Engineer: A loop tryptophan marks this site on the DUF4174 domain-containing protein from Cytophagales, which faces a 72-residue minibinder.

Target: MKGLLSLCFLLTVLTVNAQDLSTYQWQNRLLVILSYQENNPMIKKQLRELTSQQQALEERRLLTVVMTPEKYKLASEGKKWVAGSNYSSYQSGKVFEVLLIGLDGSIKQRESGIFTVGKLISIIDSMPMRQAEIRGY

Starting binder: DDEEYSVKKVIKFFKYMKRIFGLKNADKVIEAVKKASKNDEITKKELKKILKKEYHLSNKSADKWIFLFESD

The two are predicted to dock like this:
Amino acid sequence: MKGLLSLCFLLTVLTVNAQDLSTYQWQNRLLVILSYQENNPMIKKQLRELTSQQQALEERRLLTVVMTPEKYKLASEGKKWVAGSNYSSYQSGKVFEVLLIGLDGSIKQRESGIFTVGKLISIIDSMPMRQAEIRGY
Amino acid sequence: DDEEYSVKKVIKFFKYMKRIFGLKNADKVIEAVKKASKNDEITKKELKKILKKEYHLSNKSADKWIFLFESD
Repeated sequence: MKGLLSLCFLLTVLTVNAQDLSTYQWQNRLLVILSYQENNPMIKKQLRELTSQQQALEERRLLTVVMTPEKYKLASEGKKWVAGSNYSSYQSGKVFEVLLIGLDGSIKQRESGIFTVGKLISIIDSMPMRQAEIRGY
Repeated sequence: DDEEYSVKKVIKFFKYMKRIFGLKNADKVIEAVKKASKNDEITKKELKKILKKEYHLSNKSADKWIFLFESD
């Protein structure tokens, strides 16, 4: 009995690998869908909203990540769920939130509902580096 | 000019500038940033000094580069 409990603690420590969003700094802008439950219909609603302007969002280097407390996925790349998540580092106590994270890794905007695609494009296009990308620096 | 930046983040910025705009001498700037760093951080003052030297920038132009790094 005692050795089984020690083994369970070791296995728990070894299995925690949260997604480190800092790897996307100065690579992509991020849309982070934070949901307490993976079956929240607002997740699909946000993802569906993005499909109408998929090419425009790709031009702006936007990646979309879904996070629950237990797991995450790179939804814009069609990836499967992966265990582990930095959900607790980003959430503000709401059941559903969406964050826009800039190239510098900072949160530019937080919504408790979905972002419309028009709002996303407008915010990104106001950013100095996006304007430099269009113009040539 | 006492602000400090993560060297990792600064390196990522110059790699982005190289990738997106073809920024010349980005690798030379990255090496200068590493050399000037202290505890994996670089001051705004030192970063501006490197930028002004490598790209022959005015103080004003160097501040515009810092603004791009800080604002996006």

Analyst: That tryptophan is the target's W26. Every structure and binding change here is computed by a model, not measured.

Engineer: What does D72→A do at the binder's tail?

Analyst: It is predicted to improve binding and becomes the running best. Aspartate forms a salt bridge with target R29 and touches M127 and M129. Alanine gives those up but rests against target W26 and L103, keeping a backbone hydrogen bond to L103. A small, nonpolar side chain may suit these greasy neighbours better.

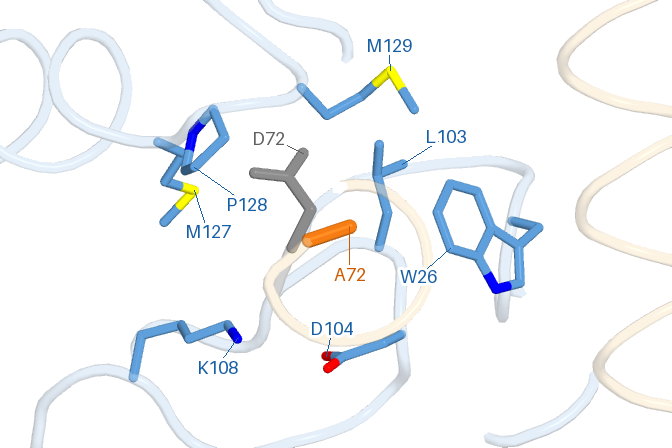
D72→A near target W26, L103 and M129, with the old side chain gray, the new one orange and target residues blue. Here and below, any dashes link polar atoms that lie close in one sampled model; the discussion ignores those that don't recur across predictions.

Engineer: And Y16→R, in the binder's first helix?

Analyst: Predicted binding is far weaker. Tyrosine lies against target W26, R61, L103 and M129 and hydrogen-bonds to E133. With arginine the model finds no reliable placement, perhaps because a flexible, charged chain cannot replace the ring.

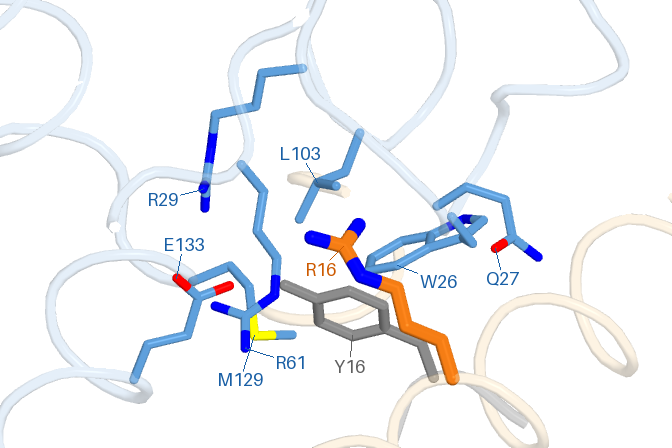
Y16→R laid onto the earlier pose, near target W26, R61 and E133.

Engineer: What about Y16→V?

Analyst: That is predicted to be severely damaging, and the pose is again uncertain. Valine is nonpolar but short, with no hydroxyl for target E133. Together, these variants suggest the position needs tyrosine's shape, its hydrogen bond, or both.

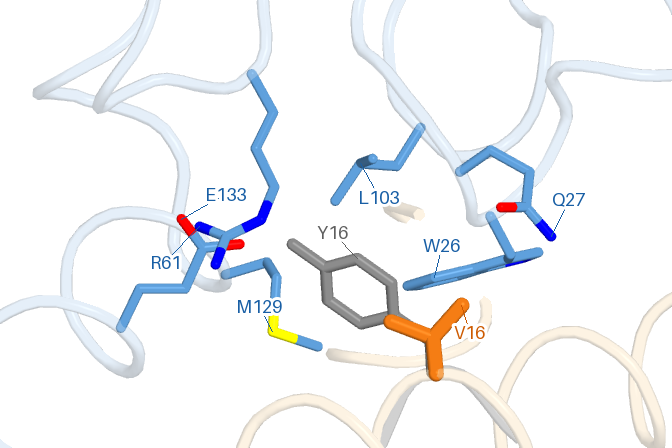
Y16→V laid onto the earlier pose, near target W26, L103 and M129.

Engineer: How do F13→L and M17→F fare together in that helix?

Analyst: The design is much less likely to bind, by the model. Leucine keeps target W26 but loses M129, while the new phenylalanine trades target Y137 for M129. Binder Y16 also loses M129. The hydrophobic core may fit less well, though neither change can be blamed alone.

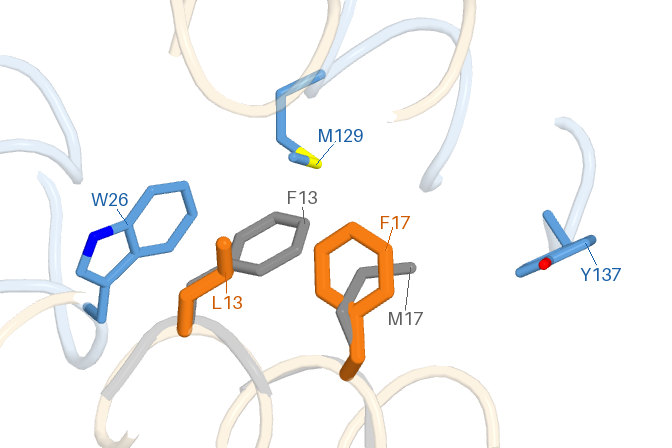
F13→L and M17→F beside target W26, M129 and Y137.

Engineer: What of R19→E, further along?

Analyst: Predicted binding is essentially unchanged, so arginine stays. Its hydrogen bond to the backbone of target W26 gives way to a salt bridge with target R61, plausibly an even exchange.

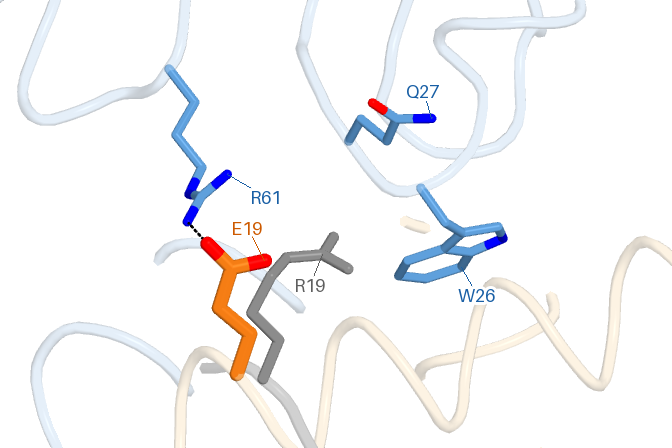
R19→E near target W26, Q27 and R61.

Engineer: And L23→F in a binder loop, with F69→M in the fourth helix?

Analyst: The pair is predicted to be tolerated, without displacing the running best. Phenylalanine meets target Y137 as leucine does, while methionine only grazes W26, where the old ring sits snugly. New contacts, including a hydrogen bond from binder W65 to target Y137, may compensate.

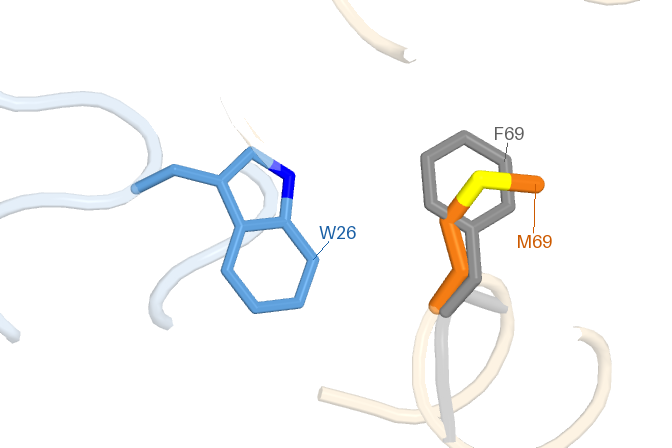
F69→M beside target W26.

Engineer: What happens with K9→W, early in the first helix?

Analyst: It is predicted to impair binding sharply. Lysine only brushes target Q25, W26 and D104. Tryptophan presses against the latter two and hydrogen-bonds to D104's backbone, while binder A72 loses its backbone bond to target L103. The bulk may disturb the tail, but the contacts don't explain so large a drop.

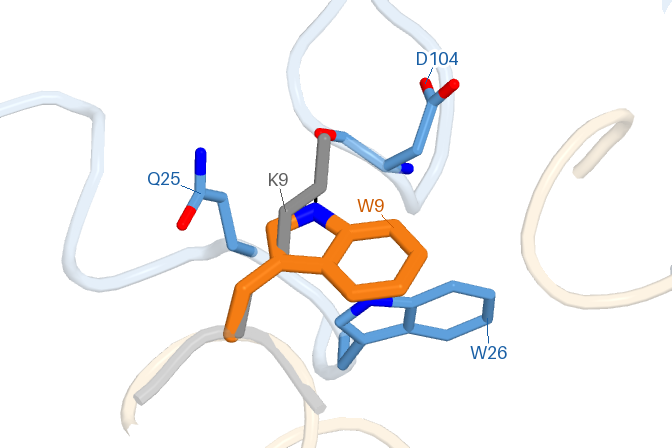
K9→W near target Q25, W26 and D104.

Engineer: And F13→W?

Analyst: Predicted binding holds level, and phenylalanine stays. The larger ring keeps target W26 and loses M129, which binder A72 now touches. Either aromatic seems acceptable here.

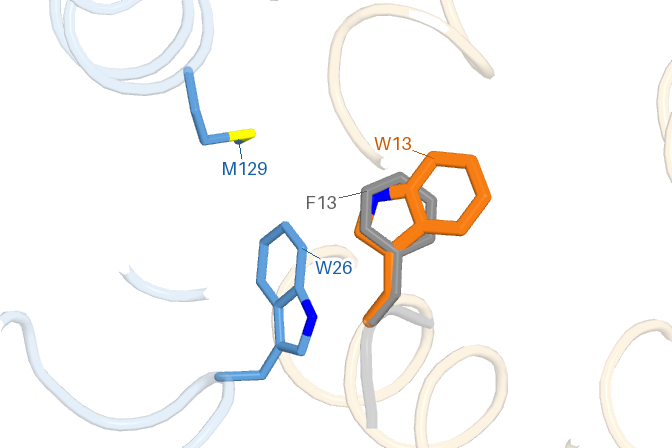
F13→W beside target W26 and M129.

Engineer: How about W65→Y with F69→Y, both in the fourth helix?

Analyst: They are predicted to be neutral and are not kept. Y65 preserves the contact with target Y137 and adds a hydrogen bond, while Y69 barely reaches target W26. Gain and loss may cancel.

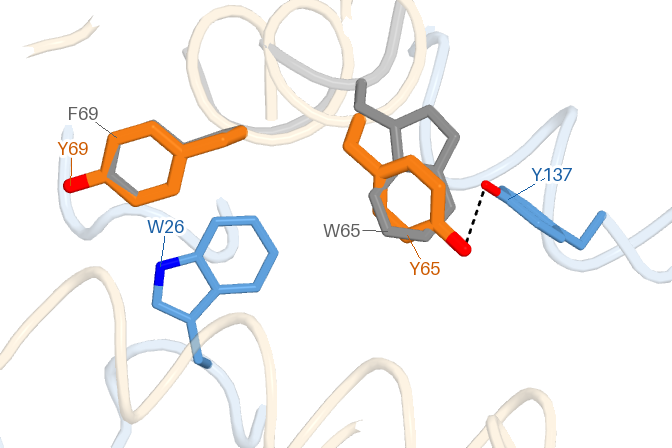
W65→Y and F69→Y with target W26 and Y137.

Engineer: What does I20→V do in the first helix?

Analyst: Predicted binding is stronger, making this the running best. Both side chains lean on target R61. Binder A72 gains target D104 but loses its backbone bond to L103, and binder F13 loses target M129. The shorter branch may let the helix settle differently, though the contacts give no clear reason.

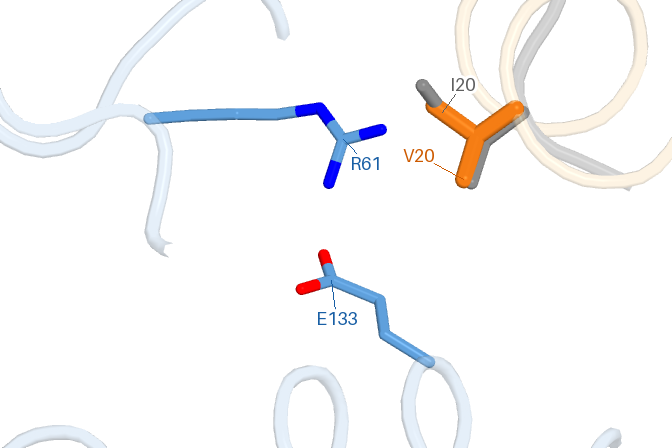
I20→V near target R61 and E133.

Engineer: And K9→S with F67→H, in the first and fourth helices?

Analyst: The pair is predicted to be advantageous and joins the running best. Serine hydrogen-bonds to target Q25, which lysine only rests against, and histidine keeps a ring on target P128. Binder F13 and M17 both gain contact with target M129. That closer packing may help, but the credit cannot be divided.

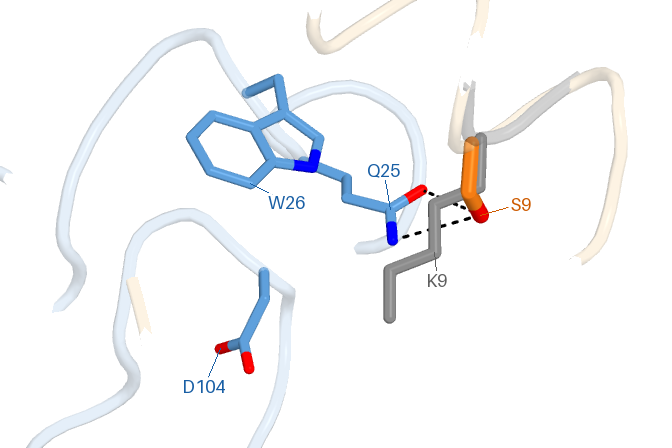
K9→S near target Q25, W26 and D104.

Engineer: What about S71→G and A72→E, where the fourth helix ends?

Analyst: Predicted binding is reduced. Glycine loses serine's backbone hydrogen bond to target K108 and nearly leaves P128. Glutamate restores the salt bridge with target R29 and adds other contacts. A looser helix end or a charge among nonpolar neighbours could outweigh those gains.

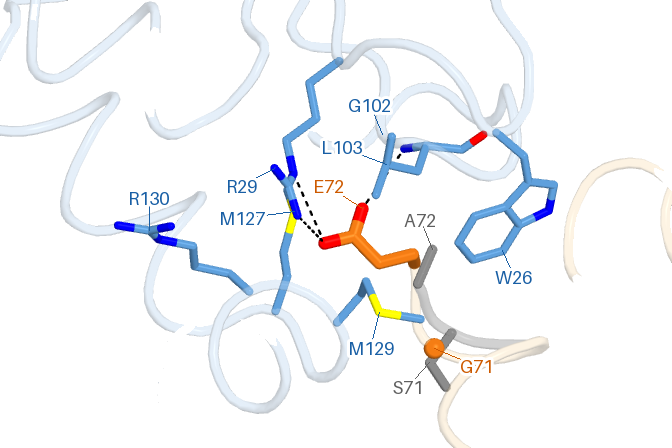
S71→G and A72→E near target W26, R29, L103 and M129.

Engineer: And K12→E in the first helix, with E70→Y in the fourth?

Analyst: By the model, this design is far less likely to bind. Lysine hydrogen-bonds to the backbone of target S22 and lies along Q25 and W26. Glutamate keeps only W26 and bonds to Q27 instead. Position 70 hardly meets the target either way, so I suspect the charge reversal, although it is not isolated.

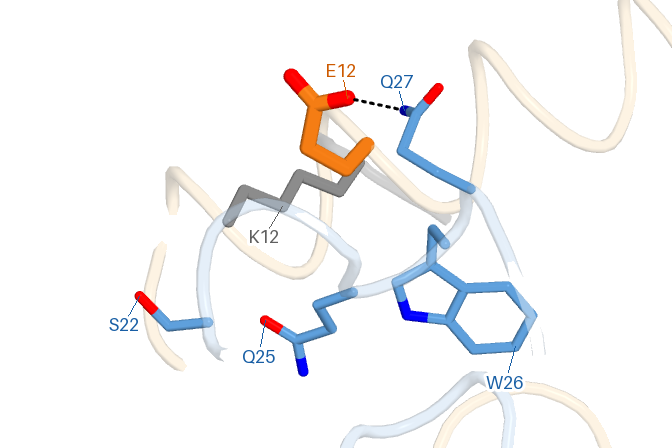
K12→E near target S22, Q25, W26 and Q27.

Engineer: What does A72→M do?

Analyst: It is predicted to be highly damaging. Alanine nestles against target W26, L103 and D104, with a backbone bond to M129. Methionine loses all that and touches target K108 instead. It is probably too long for the niche, so being nonpolar is not enough.

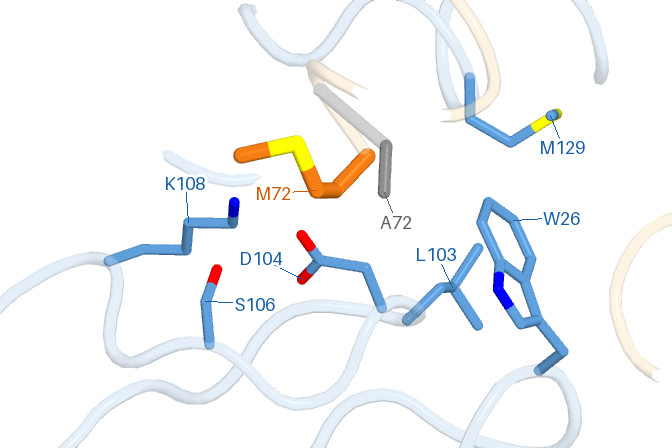
A72→M near target W26, L103, D104 and K108.

Engineer: And E70→D?

Analyst: Predicted binding is about the same, and glutamate stays. Both acids merely skim target D104, so shortening the side chain probably matters little.

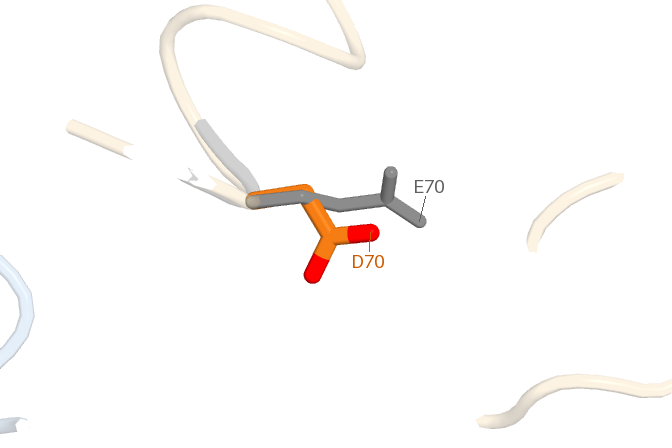
E70→D, with no target residue close enough to be drawn.

Engineer: What of L68→S, in the same helix?

Analyst: Predicted binding is much weaker. Leucine spans target P128, M129 and A132, whereas serine reaches only M129. Binder M17, V20 and H67 lose contacts too. A small polar side chain likely leaves this hydrophobic patch poorly covered.

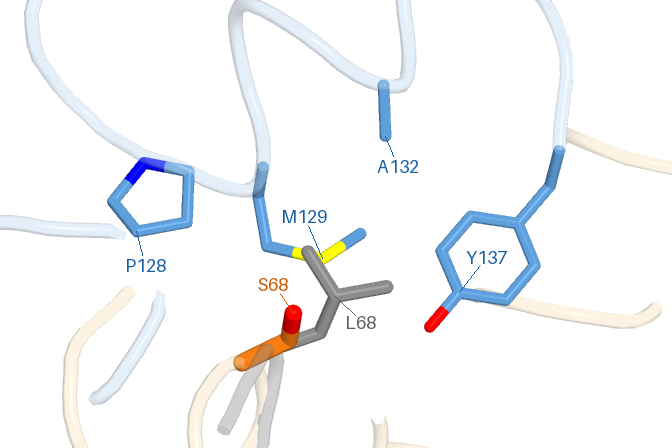
L68→S near target P128, M129 and A132.

Engineer: Which design comes out best overall?

Analyst: The one carrying D72→A, I20→V, K9→S and F67→H. Its modelled interface is confident, and its predicted binding is far stronger than the start's.

Final binder: DDEEYSVKSVIKFFKYMKRVFGLKNADKVIEAVKKASKNDEITKKELKKILKKEYHLSNKSADKWIHLFESA

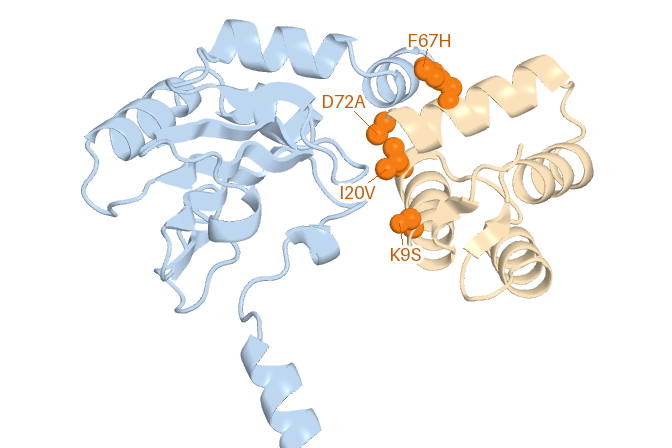
The final complex, with the target pale blue, the binder pale orange and side chains that differ from the start as orange spheres.

Engineer: So what does this target want from a binder?

Analyst: The predictions favor nonpolar cover over target W26 and the P128, M129 and A132 patch. On the binder, that means tyrosine at 16, also bonding to target E133, leucine at 68, an aromatic at 13 and a small alanine at 72. Valine is preferred to isoleucine at 20. Serine at 9 with histidine at 67 is favored as a pair, and K12, M17 and S71 look worth keeping, though the evidence comes from paired changes. Positions 19, 23, 65, 69 and 70 accept some variation.

The predictions argue against bulk at 9 or 72, shrinking 16 or 68, and arginine at 16. An added salt bridge alone is no reason to expect stronger binding.